The target is a gamma-butyrobetaine hydroxylase-like N-terminal domain-containing protein from Sutterella wadsworthensis: MKVPVQVLVHQKTRTLELIYQNNARAVFPFEFLRVFSPSAEVQGHSPDEAVLQVGKAEVGLKGVEPVGQYALRLLYDDGHDSGVYSWDYFEKLDHERDVLWQKYLEELEKVGASRDPHDPRNAPFVTKNRPPHGGCGHA

The starting design is a 64-residue minibinder: MILRFIFDLDDEGNTFIFDSDLDVDDEDSEEEFFYIPVEAGGKTFVFDIYIKGNRTLIITFELN

A model of the two together, with the target as the first chain:
């Protein structure tokens, strides 16, 4: 388990940067982390229950919460706050970044949705009437 | 273990830095709340920090 020594929250670039010993670094857009949140709200309770996240290109981060010594909970300005990202999960995301992102873009195109929060085509994919607290994964 | 949080607020190098000790200290430790306004890039960032003992429980922030 590779544990960072610094967590940089870059508000202007909307990126999270992890710095490890020996100055190795991993950089993640907030949008990427939001789209691949490990929350059951996003991943579901099984692989076929995953929920396509749309319109997240401008999502911001409004909080961080350390969880034990092994994870961060990220609080997003769209109200999503149920994702707990282990250091191992950050490693997985970093290693699989390009494949995950390309598949996400292909899925958006396939269903006619987009990353743009103002795109009216996203309306069928936006979750409505969800509780404000994001701790429950009712997809 | 100590985890350093660095909030990079604008293009001019204005930052807010907070060190979190992730070790579990004393369960009877008092809870503390800090409300810290930070000016950067013509905006006000308000950091709300909740701590129990040396362990940071949550850092939230909002833009005014």
């Amino acid at each position: 388990m590779k544990v960072p020594v610094q967590v940089l929250v870059h508000q202007k670039t909307r990126t999270l940067e992890l710095i490890y010993q020996n100055n190795a670094r991993a950089v993640f857009p907030f949008e990427f982390l939001r789209v691949f949140s490990p929350s059951a709200e996003v991943q579901g309770h099984s692989p076929d229950e995953a929920v396509l996240q749309v319109g997240k290109a401008e999502v911001g981060l409004k909080g961080v919460e350390p969880v034990g010594q092994y994870a961060l909970r990220l609080l997003y300005d769209d109200g999503h706050d149920s994702g707990v990202y282990s250091w191992d999960y950050f490693e997985k995301l970093d290693h699989e970044r390009d494949v995950l992102w390309q598949k996400y873009l292909e899925e958006l195109e396939k269903v006619g949705a987009s990353r743009d929060p103002h795109d009216p085509r996203n309306a069928p994919f936006v979750t409505k009437n969800r509780p404000p607290h994001g701790g429950c994964g009712h997809a | 273990m100590i985890l350093r949080f660095i909030f990079d607020l604008d293009d001019e190098g204005n930052t807010f830095i907070f060190d979190s000790d992730l070790d579990v200290d004393d369960e009877d430790s008092e809870e503390e709340f800090f409300y810290i306004p930070v000016e950067a890039g013509g905006k006000t960032f308000v950091f709300d920090i909740y701590i129990k003992g040396n362990r940071t429980l949550i850092i939230t922030f909002e833009l005014n």

The site is built on two target strands. Binder strand 1 pairs with the backbone from target Val5 to Gln11, and binder strand 5 with target Lys62 and Val64. Between them, binder Phe5 rests on a hydrophobic patch of target Val7, Val64, Pro66 and Leu72. All structures and outcomes here come from computation, not experiment.

## Positions 10 and 11

With aspartate 10 to proline and aspartate 11 to valine introduced, predicted affinity falls sharply. Both loop aspartates only graze target Lys12, and the variant has no reliable pose. Lost negative charge or a distorted turn could be responsible.

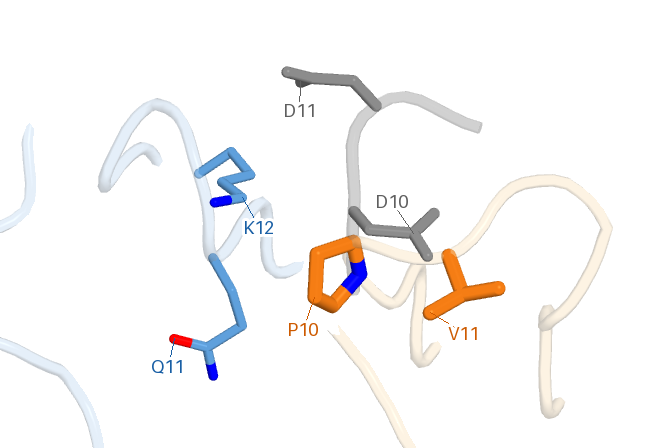
Aspartate 10 to proline and aspartate 11 to valine, overlaid on the earlier pose, with old side chains gray, new ones orange, and target Gln11 and Lys12 blue. Dashes in these pictures mark polar contacts in a single prediction; the text goes by what most predictions agree on, which may be fewer bonds.

## Positions 1 and 11

For methionine 1 to arginine with aspartate 11 to proline, the predicted verdict is strongly unfavorable. Binder Met1 normally lies against target Val3, a poor partner for a charge, and proline may strain the loop. The variant cannot be placed confidently, so both explanations are tentative.

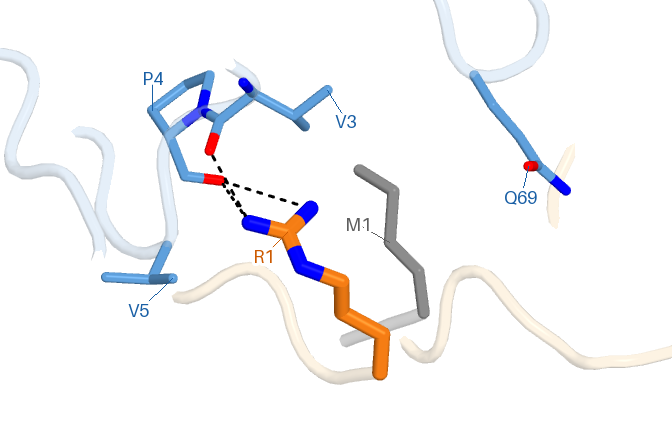
Methionine 1 to arginine, near target Val3, Pro4, Val5 and Gln69.

## Position 8

Predicted affinity following aspartate 8 to phenylalanine turns out much lower. Binder Asp8 pairs with the backbone of target Val9 and Gln11 and hydrogen-bonds to target His10. A phenyl ring cannot make that last bond and may crowd the strand, though no dependable pose emerges.

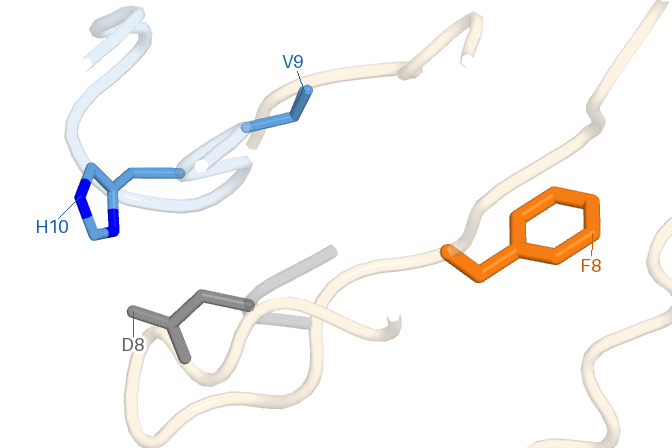
Aspartate 8 to phenylalanine, overlaid on the earlier pose beside target Val9 and His10.

## Position 20

If we introduce serine 20 to valine, we see steady predicted binding. On strand 2, valine settles against target Pro66, which serine only brushed, while binder Arg55 loses its hydrogen bond to target Gly68. The two changes may cancel, and the mutation is not kept.

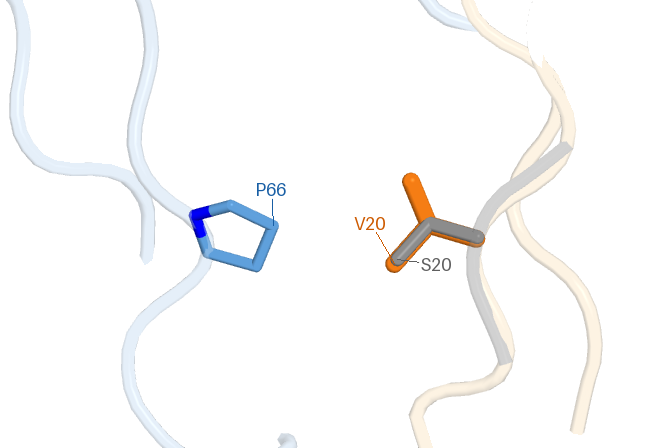
Serine 20 to valine, beside target Pro66.

## Positions 3 and 4

The variant with leucine 3 to phenylalanine and arginine 4 to tyrosine shows far poorer predicted binding. Binder Leu3 fits against target residues Pro4 through Val7 and Trp87, while binder Arg4 pairs with the target backbone. An oversized ring at position 3 might disrupt that pairing, but there is no trustworthy pose to check.

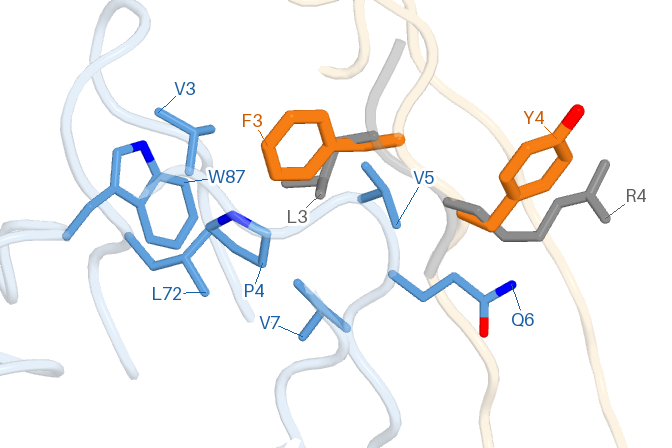
Leucine 3 to phenylalanine and arginine 4 to tyrosine, near target Val5, Val7 and Trp87.

## Positions 5 and 58

With phenylalanine 5 to glutamine and isoleucine 58 to tyrosine introduced, modelled affinity falls. Binder Gln5 hardly reaches the hydrophobic patch, and position 58 trades target Glu65 and Leu75 for Cys136 and Gly137 near the target's C terminus. Binder Leu3 also loses target Trp87, suggesting generally looser hydrophobic packing.

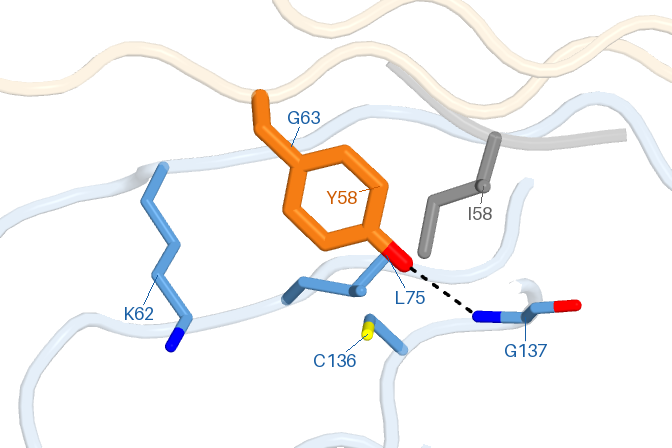
Isoleucine 58 to tyrosine, with the old binder overlaid on the new pose, near target Leu75, Cys136 and Gly137.

## Positions 59 and 61

For isoleucine 59 to glutamate with phenylalanine 61 to glutamate, the predicted verdict is favorable. Position 59 leaves target Val64 for Leu75, and position 61 gives up target Gln11 and Leu61 through Gly63. Binder Leu57 takes over target Glu65 and Leu75 from binder Ile58, and binder Arg55 gains a salt bridge to target Glu65.

Strand 5 appears to slip by one residue, perhaps because the glutamates resist burial. Both mutations enter the working design.

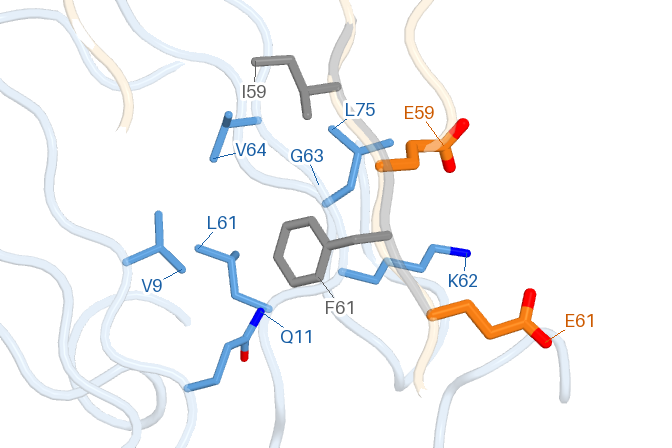
Isoleucine 59 and phenylalanine 61, each to glutamate, near target Lys62, Val64 and Leu75.

## Position 56

Predicted affinity following threonine 56 to valine is essentially unchanged. Either side chain merely skims target Val64, Glu65 and Pro66, so the hydroxyl seems to matter little. Threonine stays.

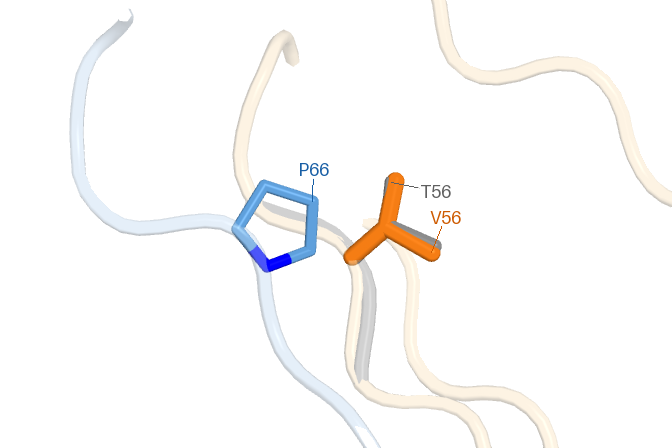
Threonine 56 to valine, beside target Pro66.

## Positions 56 and 59

If we combine threonine 56 to valine with glutamate 59 to arginine, computed binding holds steady. Position 56 remains peripheral, and arginine leans on target Leu75 as glutamate did. That contact probably uses the aliphatic stem, whatever the charge. Neither mutation is kept.

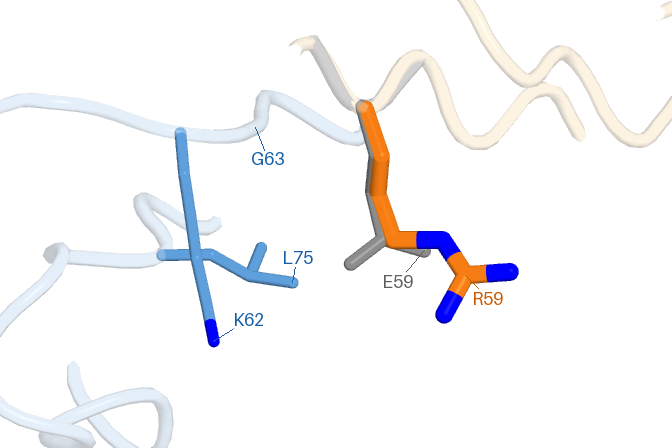
Glutamate 59 to arginine, near target Lys62, Gly63 and Leu75.

## Positions 5 and 59

The variant with phenylalanine 5 to tyrosine and glutamate 59 to lysine shows much poorer predicted binding. Binder Tyr5 keeps most of the patch but loses target Pro66, while binder Lys59 still meets target Leu75. Since arginine is tolerated at 59, the likelier cost is a hydroxyl in nonpolar surroundings.

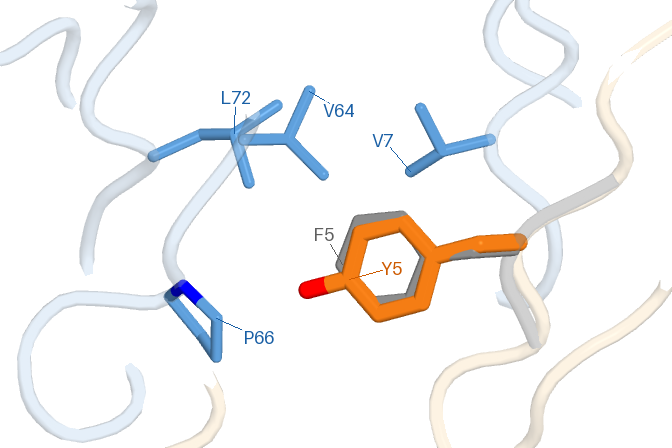
Phenylalanine 5 to tyrosine, among target Val7, Val64, Pro66 and Leu72.

## Positions 5 and 7

With phenylalanine 5 to valine and phenylalanine 7 to tryptophan introduced, expected affinity drops. Valine retains only Val64 of the target patch. Tryptophan extends beyond target Val9 to Lys62, Gly63 and Val64 and hydrogen-bonds to target Gln11, apparently without making up for the uncovered patch.

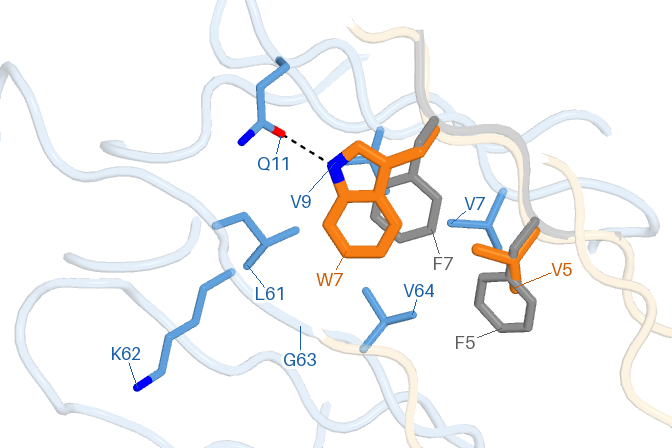
Phenylalanine 5 to valine and phenylalanine 7 to tryptophan, near target Val9, Gln11 and Val64.

## Positions 5 and 8

For phenylalanine 5 to tryptophan with aspartate 8 to serine, the computed verdict is unfavorable. Tryptophan covers the same patch, and serine keeps the backbone pairing but loses the hydrogen bond to target His10. Binder Leu3 and Glu59 also come away from target Trp87 and Leu75, respectively. Either the extra bulk or the missing bond could be responsible.

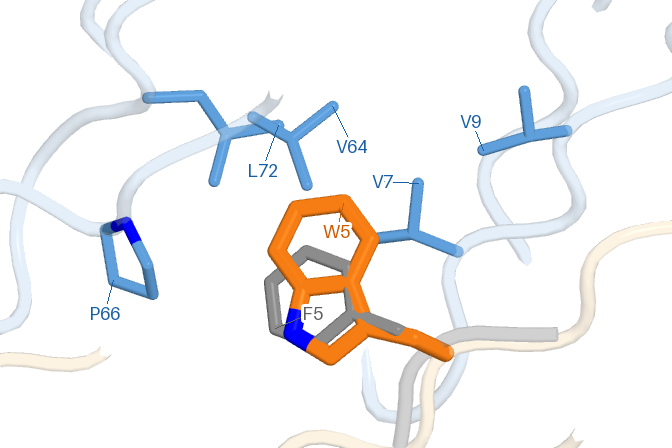
Phenylalanine 5 to tryptophan, among target Val7, Val64, Pro66 and Leu72.

## Position 60

Predicted affinity following threonine 60 to valine turns out higher. Both residues lie against target Lys62 and pair with its backbone, so the contacts do not explain the gain. Valine may better suit the lysine's hydrocarbon stem. It joins the working design.

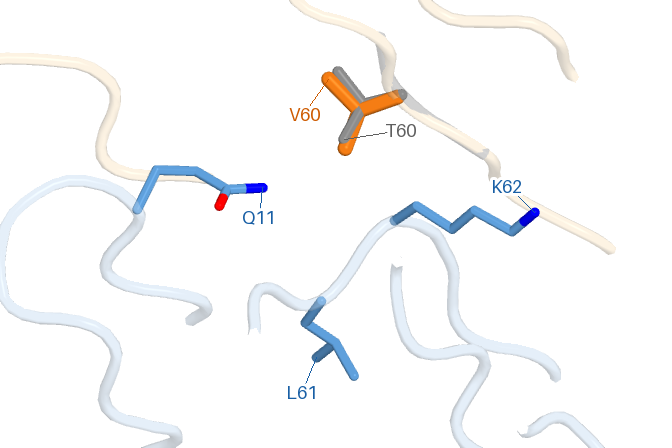
Threonine 60 to valine, near target Gln11, Leu61 and Lys62.

## Positions 15 and 20

If we introduce threonine 15 to glutamate and serine 20 to valine, we see tighter predicted binding. Valine again meets target Pro66, position 15 makes no lasting contact before or after, and binder Asp11 loses a salt bridge to target Lys12. Valine alone was neutral earlier, so the gain could reflect the glutamate or the altered background. Both mutations are carried forward.

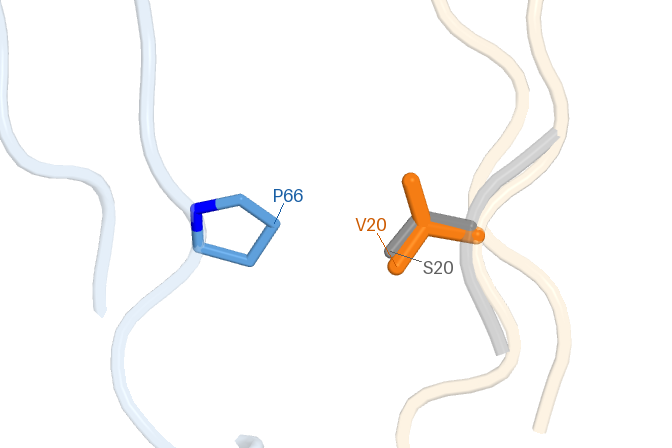
Serine 20 to valine, next to target Pro66.

## Position 30

The glutamate 30 to asparagine variant shows about the same predicted binding. Neither side chain engages the target from this loop, which probably explains the indifference. Glutamate stays.

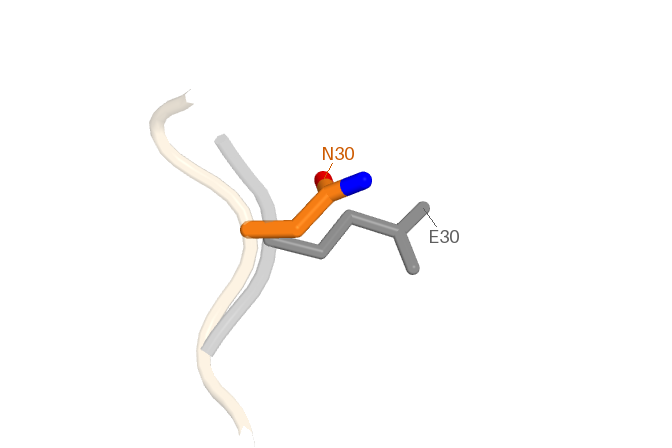
Glutamate 30 to asparagine, with no target residue close enough to draw.

## Positions 11 and 58

With aspartate 11 to tryptophan and isoleucine 58 to serine introduced, predicted affinity falls steeply. In the working design, binder Asp11 touches target Lys12, and binder Ile58 both pairs with and rests on target Val64. Serine would offer less packing and tryptophan may upset the loop, but no reliable pose is available.

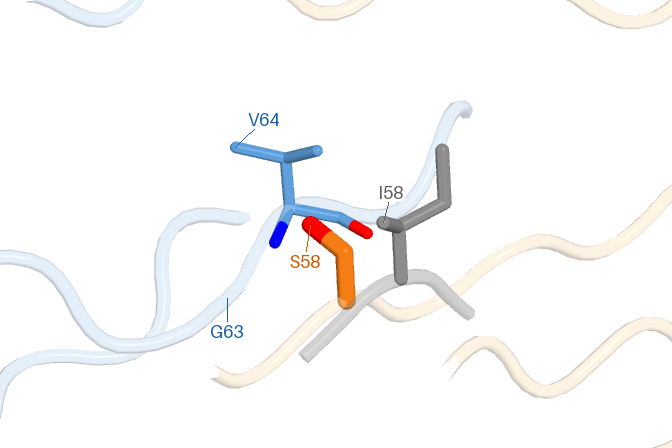
Isoleucine 58 to serine, overlaid on the earlier pose beside target Gly63 and Val64.

## Positions 4 and 55

For arginine 4 to glycine with arginine 55 to glutamate, the predicted verdict is unfavorable. Glycine keeps the backbone bonds to target Val5 and Val7 but may loosen strand 1. Position 55 loses its salt bridge to target Glu65. Escaping the like charge of target Arg73 and restoring binder Asp11's bridge to target Lys12 apparently do not compensate.

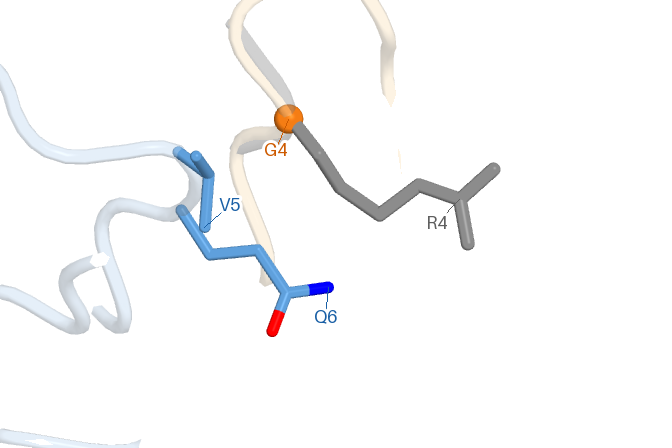
Arginine 4 to glycine, beside target Val5 and Gln6.

## Positions 22 and 58

Modelled affinity following leucine 22 to glutamine and isoleucine 58 to threonine turns out lower. Loop position 22 keeps target Gln69 but loses Pro66, and threonine keeps the backbone bond to target Val64 without the packing. Both mutations remove nonpolar contact, a plausible shared cause.

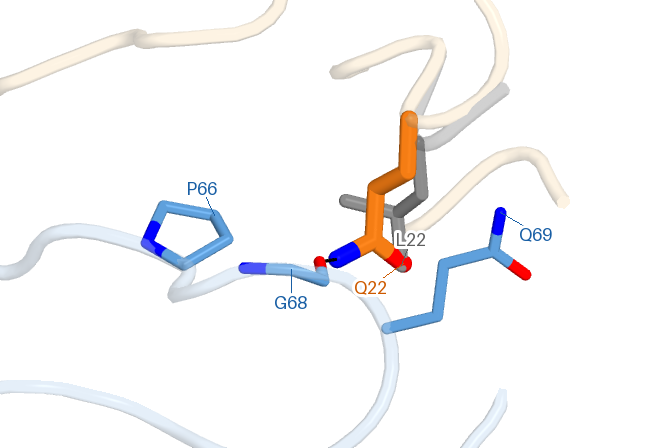
Leucine 22 to glutamine, near target Pro66, Gly68 and Gln69.

## The final design and the target's preferences

The best design carries Glu15, Val20, Glu59, Val60 and Glu61, and is predicted to bind far better than the start, with a confidently modelled interface: MILRFIFDLDDEGNEFIFDVDLDVDDEDSEEEFFYIPVEAGGKTFVFDIYIKGNRTLIEVEELN

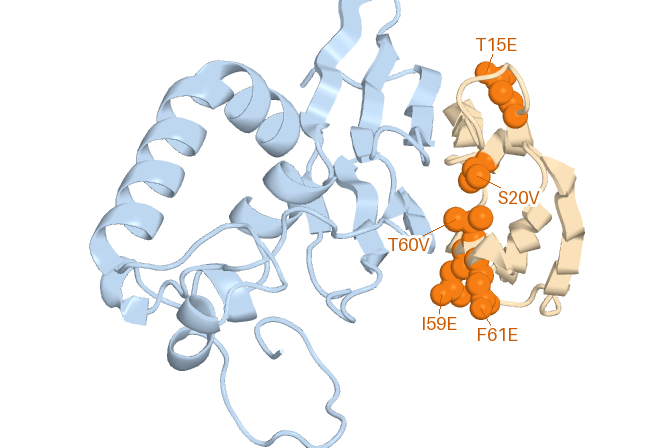
The final complex, with the target pale blue, the binder pale orange, and side chains that differ from the start as orange spheres.

The predictions favor a binder that pairs with both target strands and covers the nonpolar surface between them. On strand 1, that means Leu3 against target Trp87, Phe5 on the central patch, and Asp8 hydrogen-bonded to target His10. On strand 5, they favor aliphatic Leu57, Ile58 and Val60 against target Leu75, Val64 and Lys62, respectively, with binder Arg55 bridging to target Glu65. Charged residues suit binder positions 59 and 61, while nonpolar Val20 and Leu22 cover target Pro66.

The predictions argue against polar residues at binder positions 22 and 58, aromatic ones at 3 and 8, and replacing binder Phe5 or Asp11. Most of those warnings come from paired mutations, so the blame on any single position remains an inference.